# Side-chain replacements in a minibinder against a Bet v I/Major latex protein

The target is a Bet v I/Major latex protein domain-containing protein from the PACMAD clade.

Target sequence: MHSIDPFTGNPSQPPTATVESAKMKASKSHELVTDVTASELWKIYSTLRLEELARQLLPQVLQKLTVICGDGGVGTVIQVTVLTPGNSNPVTYKQEFVKIDNKNYIRELTPIEGDFLNLGFTKYVTRFEIIRKGPKSLLIKSSVVYEFDDGRPELEAAASTTPLALAARAIVKYVKEQKATETSS

Starting binder sequence: MSSKEDIEEILIEILRILMFLKQFLLSALKKNPGLSEEEKDRYNKIIKDIEKIMEKIIKILEKEDQ

The predicted pose of the binder on its target:
């Protein structure tokens, strides 16, 4: 609404619209129930072993892993190359380990360079949790917590837990196969 | 190789192709800001359908593990 006008020295000014770009803030999660123990899972999920196993077990998804700095603790930076069909769109990005909570079985990573930031996400945190569900039942919860400008609604579907779900499945199968080999009669 | 293992490999390859196709469609939306509202909506619906299919494939793979 613009009342207007000029004259008497001071034209009416409309209120300045509040300049807060609206942000979409959301999360997606995947949950896998397993009877693998928290200790078995956490020694993988709290370290570079997670990404190393993902590359070994899912080479069709994770092509290359390079440690840029760090030893697997908070502050570790990795570079990841995701395989694309026909090598027409290689995707390489860097992630930083920003949280490792050994008491609560929580690990968080955030992109510091590359595709998720180039797509337009202002936040894209990958979070892993090991959660006790019952006496012999554990939950692996893999989440993405993200933010983007709501003028880009297509980014909602770009956020995905599919690679995390594939990794969780592969890791549980791997641990069960290792246990079966160790206890074979 | 068992037929179950062959099916799992095919499903994982389908997931890989679907992840690529989703990325391709997202890139097309970014590169073509002049698309009509109807065309943008159609792209967004296809992207959402791809994500739903990927979620279903994940559940199939997990069910086979049990």
């Amino acid at each position: 609404m613009h009342s207007i006008d000029p004259f008497t020295g001071n034209p009416s000014q409309p209120p300045t619209a509040t300049v807060e770009s609206a942000k979409m803030k959301a999360s997606k999660s995947h949950e896998l129930v397993t009877d693998v123990t928290a200790s078995e899972l956490w020694k993988i999920y709290s370290t570079l072993r997670l990404e190393e196993l993902a590359r070994q077990l899912l080479p069709q998804v994770l092509q290359k892993l390079t440690v840029i700095c760090g030893d697997g603790g908070v502050g570790t930076v990795i570079q990841v190359t995701v395989l694309t069909p026909g090598n027409s769109n290689p995707v390489t990005y860097k992630q930083e380990f920003v949280k490792i909570d050994n008491k609560n079985y929580i690990r968080e990573l955030t992109p510091i360079e590359g595709d998720f930031l180039n797509l337009g996400f202002t936040k894209y945190v990958t979070r892993f949790e090991i959660i006790r569900k019952g006496p012999k039942s554990l939950l692996i919860k893999s989440s993405v917590v993200y933010e983007f400008d709501d003028g880009r609604p297509e980014l909602e579907a770009a956020a995905s837990t599919t690679p995390l779900a594939l990794a969780a499945r592969a890791i549980v199968k791997y641990v069960k196969e290792q246990k079966a080999t160790e206890t074979s009669s | 190789m068992s037929s179950k293992e062959d099916i799992e490999e095919i499903l994982i390859e389908i997931l890989r192709i679907l992840m690529f196709l989703k990325q391709f469609l997202l890139s097309a939306l970014k590169k073509n800001p002049g698309l009509s509202e109807e065309e943008k909506d159609r792209y967004n619906k296809i992207i959402k359908d791809i994500e739903k299919i990927m979620e279903k494939i994940i559940k199939i793979l997990e069910k086979e593990d049990q």

All structures and outcomes here are computed predictions, and none has been tested in the lab.

## Candidate 1: E62V

Swapped into the starting design, our first incumbent, E62V is predicted to impair binding severely. On binder helix 2, E62 hydrogen-bonds to target H30 and rests against target L32. Valine is shorter and cannot make that bond, which may explain the loss, but the variant cannot be placed reliably on the target, so its contacts are unknown. E62 stays.

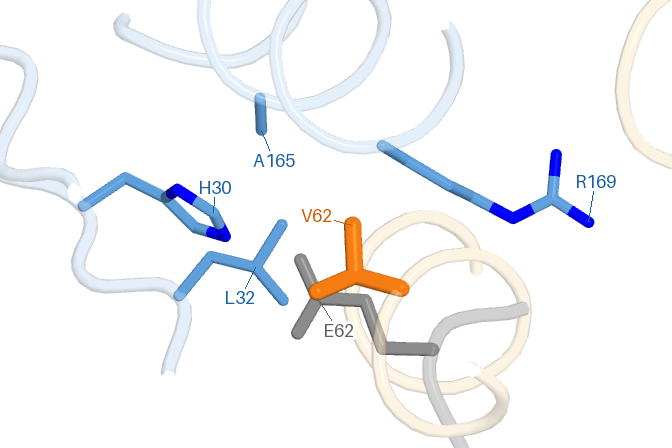
E62V laid onto the earlier design's pose, with the old side chain in gray, the new one in orange, and target H30, L32, A165 and R169 in blue. Only one of the repeated predictions is pictured each time, with dashes for its possible hydrogen bonds; the description keeps to bonds found in a majority of the models.

## Candidate 2: L61Y and D65W

Under L61Y and D65W, predicted binding is essentially unaffected. Near the end of helix 2, Y61 still touches target R169 and adds L166, but loses the backbone hydrogen bond to R169. W65 makes such a bond instead, giving up the aspartate's salt bridges to target R169 and K173. Elsewhere, binder E8 loses its salt bridge to R169, while binder E51 gains one to target K28. The gains and losses may cancel, and neither replacement is kept.

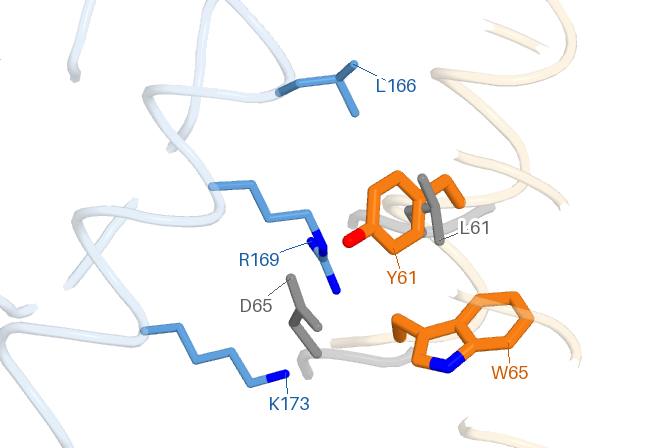
L61Y and D65W beside target L166, R169 and K173.

## Candidate 3: I58V

I58V likely favors complex formation. The isoleucine on helix 2 presses against target T162, A165 and L166, whereas valine only grazes H30, T162 and A165. Binder E51 also settles against target S160. Possibly the smaller side chain lets the helix seat more comfortably. This candidate becomes the incumbent.

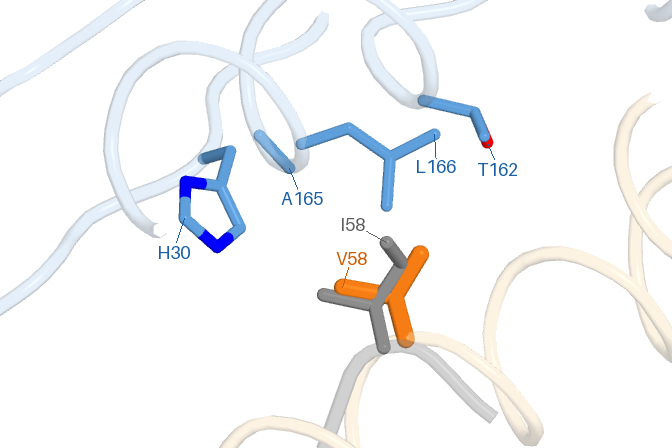
I58V with target H30, T162, A165 and L166.

## Candidate 4: M54N

M54N is expected to leave binding about as is. The methionine on helix 2 lies against target T162, which the shorter, polar asparagine hardly reaches. New contacts from binder L15 to T162 and binder V58 to target A165 may compensate. The incumbent keeps M54.

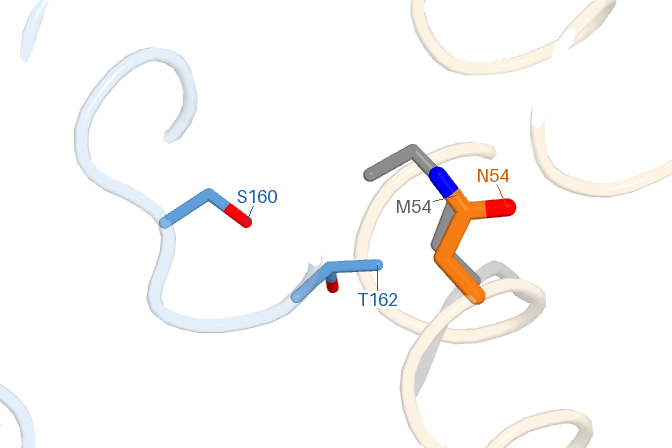
M54N near target S160 and T162.

## Candidate 5: E62F

Modelled binding after E62F is far worse than the incumbent's. The ring spreads over target H30, L32, A165 and R169, but the hydrogen bond to H30 disappears, and binder E51 no longer packs against target S160. Extra nonpolar contact seems a poor substitute for the glutamate's polar interaction, so E62 stays.

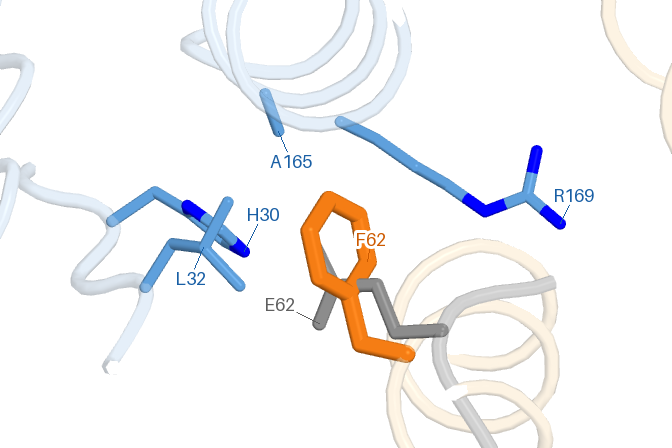
E62F among target H30, L32, A165 and R169.

## Candidate 6: L29S and E62M

Introduced into the incumbent, L29S and E62M are predicted to impair binding. On helix 1, L29 leans on target E154, while serine finds no lasting partner. M62 touches target H30, A165 and R169 but, like phenylalanine, lacks the hydrogen bond to H30. Either loss could contribute, and the pair is dropped.

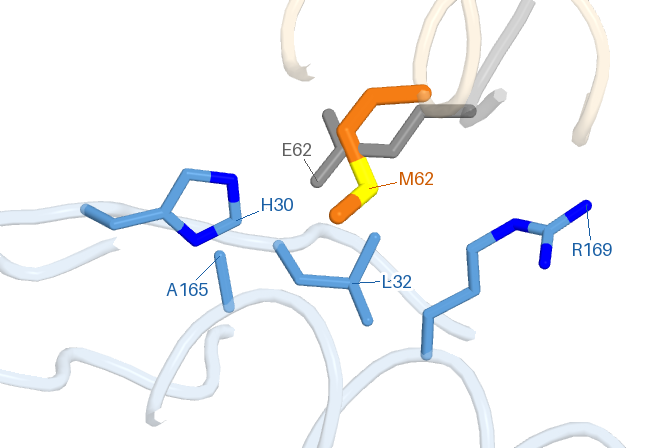
E62M with target H30, L32, A165 and R169.

## Candidate 7: K22Q and I47E

Under K22Q and I47E, computed binding is much worse. K22 on helix 1 lies along target A157 and A158 and hydrogen-bonds to their backbone, whereas glutamine merely brushes A157. On helix 2, E47 keeps the isoleucine's contact with A157 but puts a charge against that nonpolar side chain. Binder E51 also trades target S160 for a salt bridge to K28. Both replacements are plausible causes, and neither is kept.

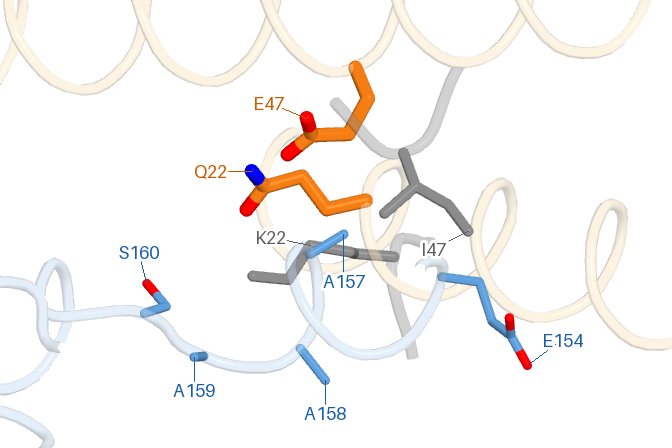
K22Q and I47E beside target E154, A157, A158, A159 and S160.

## Candidate 8: E51W

E51W likely disfavors complex formation strongly. E51 on helix 2 touches and hydrogen-bonds to S160 in a target loop. Tryptophan abandons that serine and rests on target K28. The bulky ring presumably cannot fill the role of a carboxylate accepting a hydrogen bond, and E51 is retained.

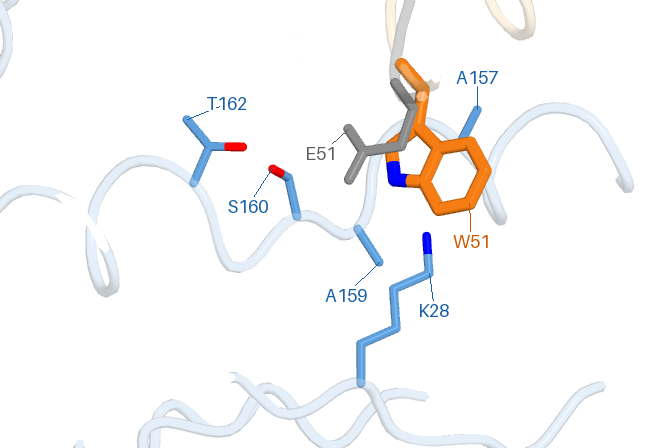
E51W with target K28, A157, A159, S160 and T162.

## Candidate 9: E51H

E51H is expected to weaken binding. Histidine stays against target S160 but loses the hydrogen bond. The penalty is milder than with tryptophan, which suggests that both the fit against S160 and the bond to it matter. The incumbent is unchanged.

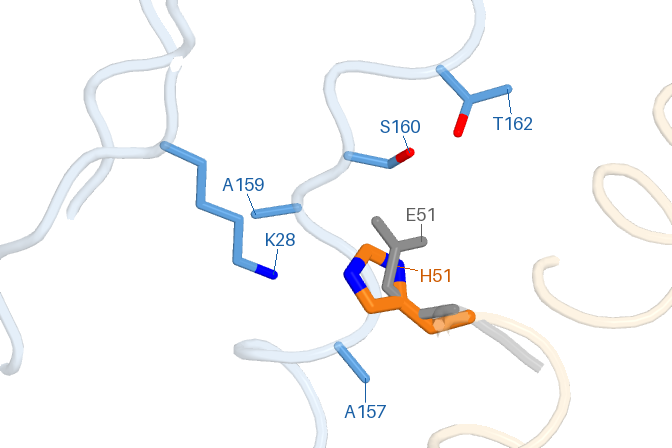
E51H with target K28, A157, A159, S160 and T162.

## Candidate 10: L26H and K30V

Predicted binding after L26H and K30V falls far below the incumbent's. Both sit on helix 1. L26 covers target E154 and A158, while histidine shifts to L119, A157 and A158. V30 touches L119 but gives up the lysine's hydrogen bond to the backbone of target N118, and binder E51 loses its hold on target S160. The cost could come from the more polar residue at 26, the missing bonds, or both. The pair is discarded.

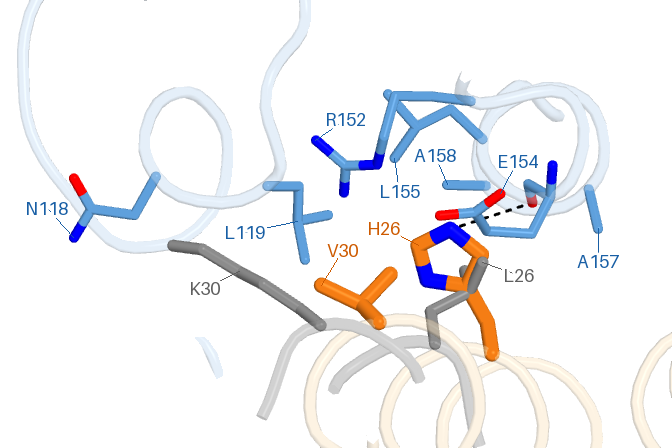
L26H and K30V near target N118, L119, E154, A157 and A158.

## Candidate 11: F20Y and S27R

Swapped into the incumbent, F20Y and S27R boost predicted binding. On helix 1, Y20 keeps the phenylalanine's contact with target P85 but not with T84. S27 has no stable partner, whereas the long arginine hydrogen-bonds to the backbone of target loop residues N89 and P90 and forms a salt bridge with target D115. Binder Q23 also gains a hydrogen bond to D115.

This polar network is an attractive explanation, although neither replacement is tried alone, so the credit belongs to the pair. Both join I58V in the new incumbent.

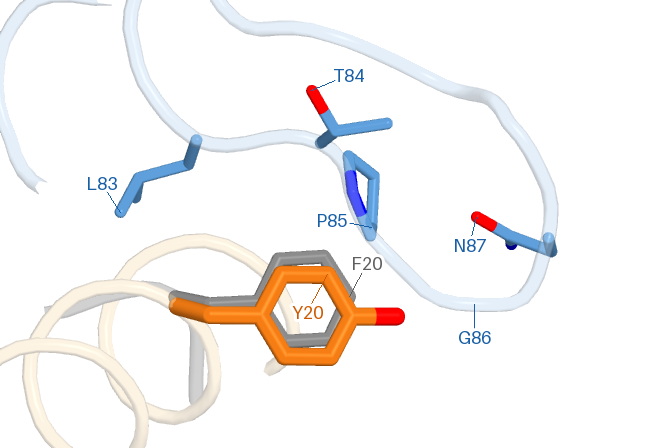
F20Y beside target L83, T84, P85, G86 and N87.

## Candidate 12: L29I and E62F

Under L29I and E62F, modelled binding is worse. I29 does not maintain the leucine's contact with target E154, and F62 again exchanges the hydrogen bond to target H30 for broader packing. Helix 1 gains contacts elsewhere, but on helix 2, I47 parts from target A157 and E51 from target S160. The result fits the earlier penalty for E62F alone, and neither replacement is kept.

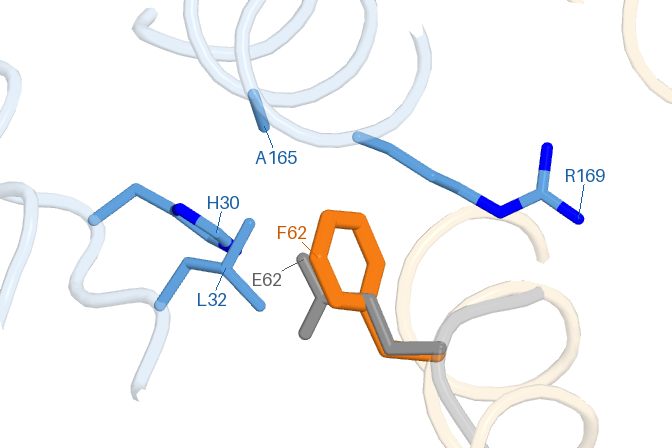
E62F against target H30, L32, A165 and R169.

## Candidate 13: I12V and Q23S

Together, I12V and Q23S likely disfavor complex formation. Both shorten side chains on helix 1. V12 preserves the contact with target Q60, but S23 scarcely reaches target V91 and loses the glutamine's hydrogen bond to D115. The contacts point toward position 23, though a cost from I12V cannot be excluded. The incumbent stands.

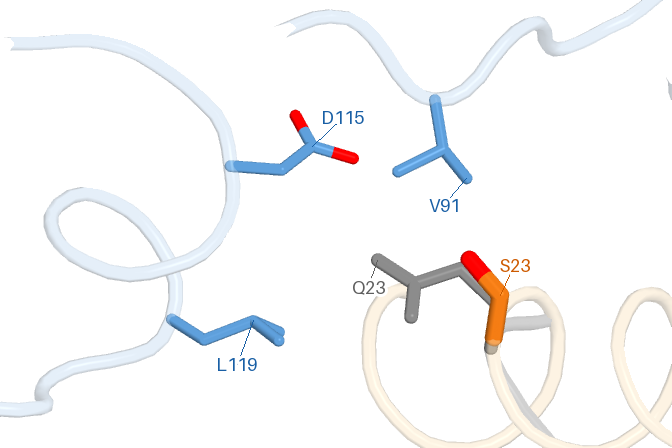
Q23S with target V91, D115 and L119.

## Candidate 14: L29I

L29I alone is expected to leave binding roughly where it is. Here isoleucine rests on target E154 as leucine does, so either isomer seems to serve. This also suggests that E62F is the main liability in candidate 12. With no clear gain, L29 stays.

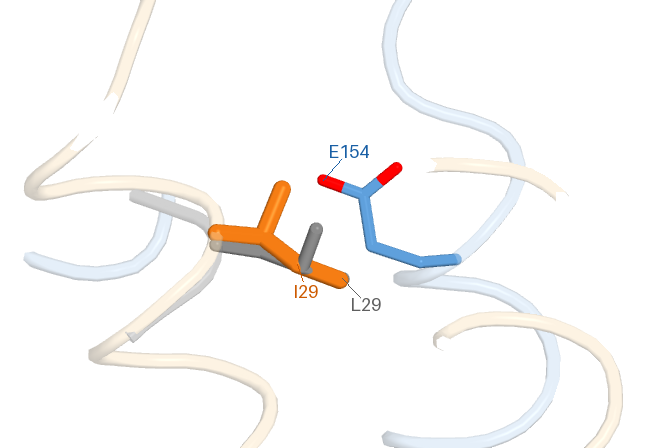
L29I next to target E154.

## Candidate 15: Q23F and K31N

Predicted binding after Q23F and K31N is on par with the incumbent's. F23 loses the hydrogen bond to target D115 but nestles among target L83, V91, F116 and L119. Position 31, also on helix 1, has no persistent target contact with either side chain. Hydrophobic packing may repay the lost bond, something the small serine in candidate 13 cannot offer. Neither replacement is carried forward.

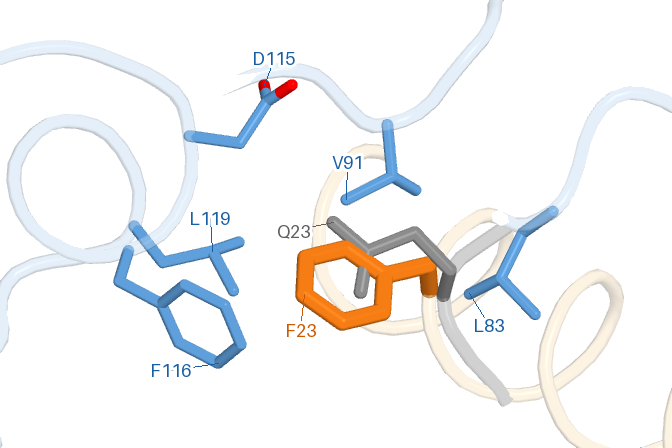
Q23F among target L83, V91, D115, F116 and L119.

## Candidate 16: L26M and E51H

Placed in the incumbent, L26M and E51H are predicted to impair binding sharply. M26 touches the same target residues as leucine: L119, E154 and A158. H51 loses the hydrogen bond to target S160, bonding instead to K28 and the A157 backbone. Binder I47 loses contact with A157, and binder E62 with target L32. E51H is already unfavorable alone on an earlier incumbent, but the contacts do not clearly explain the larger drop here. Both are rejected.

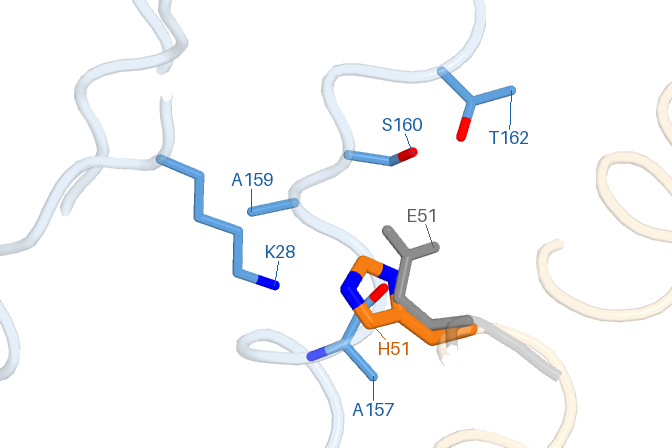
E51H near target K28, A157, A159, S160 and T162.

## The final design: F20Y, S27R and I58V

The best design overall is candidate 11. Its predicted binding is far better than that of the starting design, and its interface is modelled with confidence.

Final binder sequence: MSSKEDIEEILIEILRILMYLKQFLLRALKKNPGLSEEEKDRYNKIIKDIEKIMEKIVKILEKEDQ

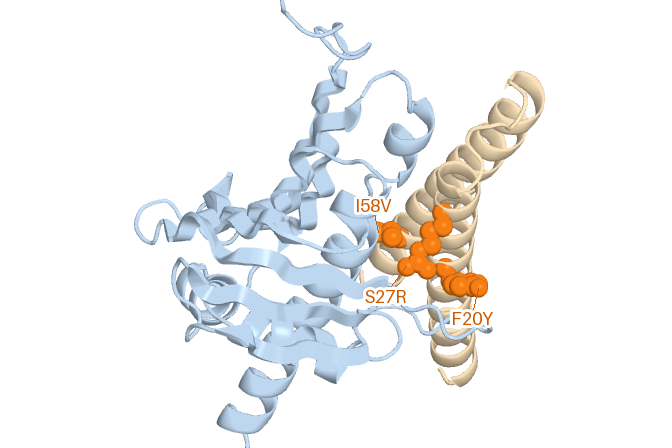
The whole final complex, with the target in pale blue, the binder in pale orange, and the side chains changed by F20Y, S27R and I58V as orange spheres.

## What this target wants from a binder

On binder helix 2, the predictions favor glutamates at 51 and 62, hydrogen-bonded to target S160 and H30 respectively. Every candidate that replaces either fares worse, even when it gains other contacts. Between them, position 58 prefers valine to the larger isoleucine near target T162.

On binder helix 1, they favor Y20 and R27 as a pair, with the ring on target P85 and the arginine reaching D115 and the backbone of N89 and P90. Paired replacements also support, less directly, keeping binder K22 for the target backbone at A157 and A158, K30 near target N118, and nonpolar L26 and helix 2's I47 against those same alanines. Position 23 seems to need enough reach either to bond with target D115 or to pack around V91.

Binder M54N, L29I and the L61Y/D65W pair are tolerated without benefit. What the predictions discourage most consistently is giving up a well-placed polar side chain for a shorter one, or exchanging either key glutamate for aromatic or nonpolar bulk.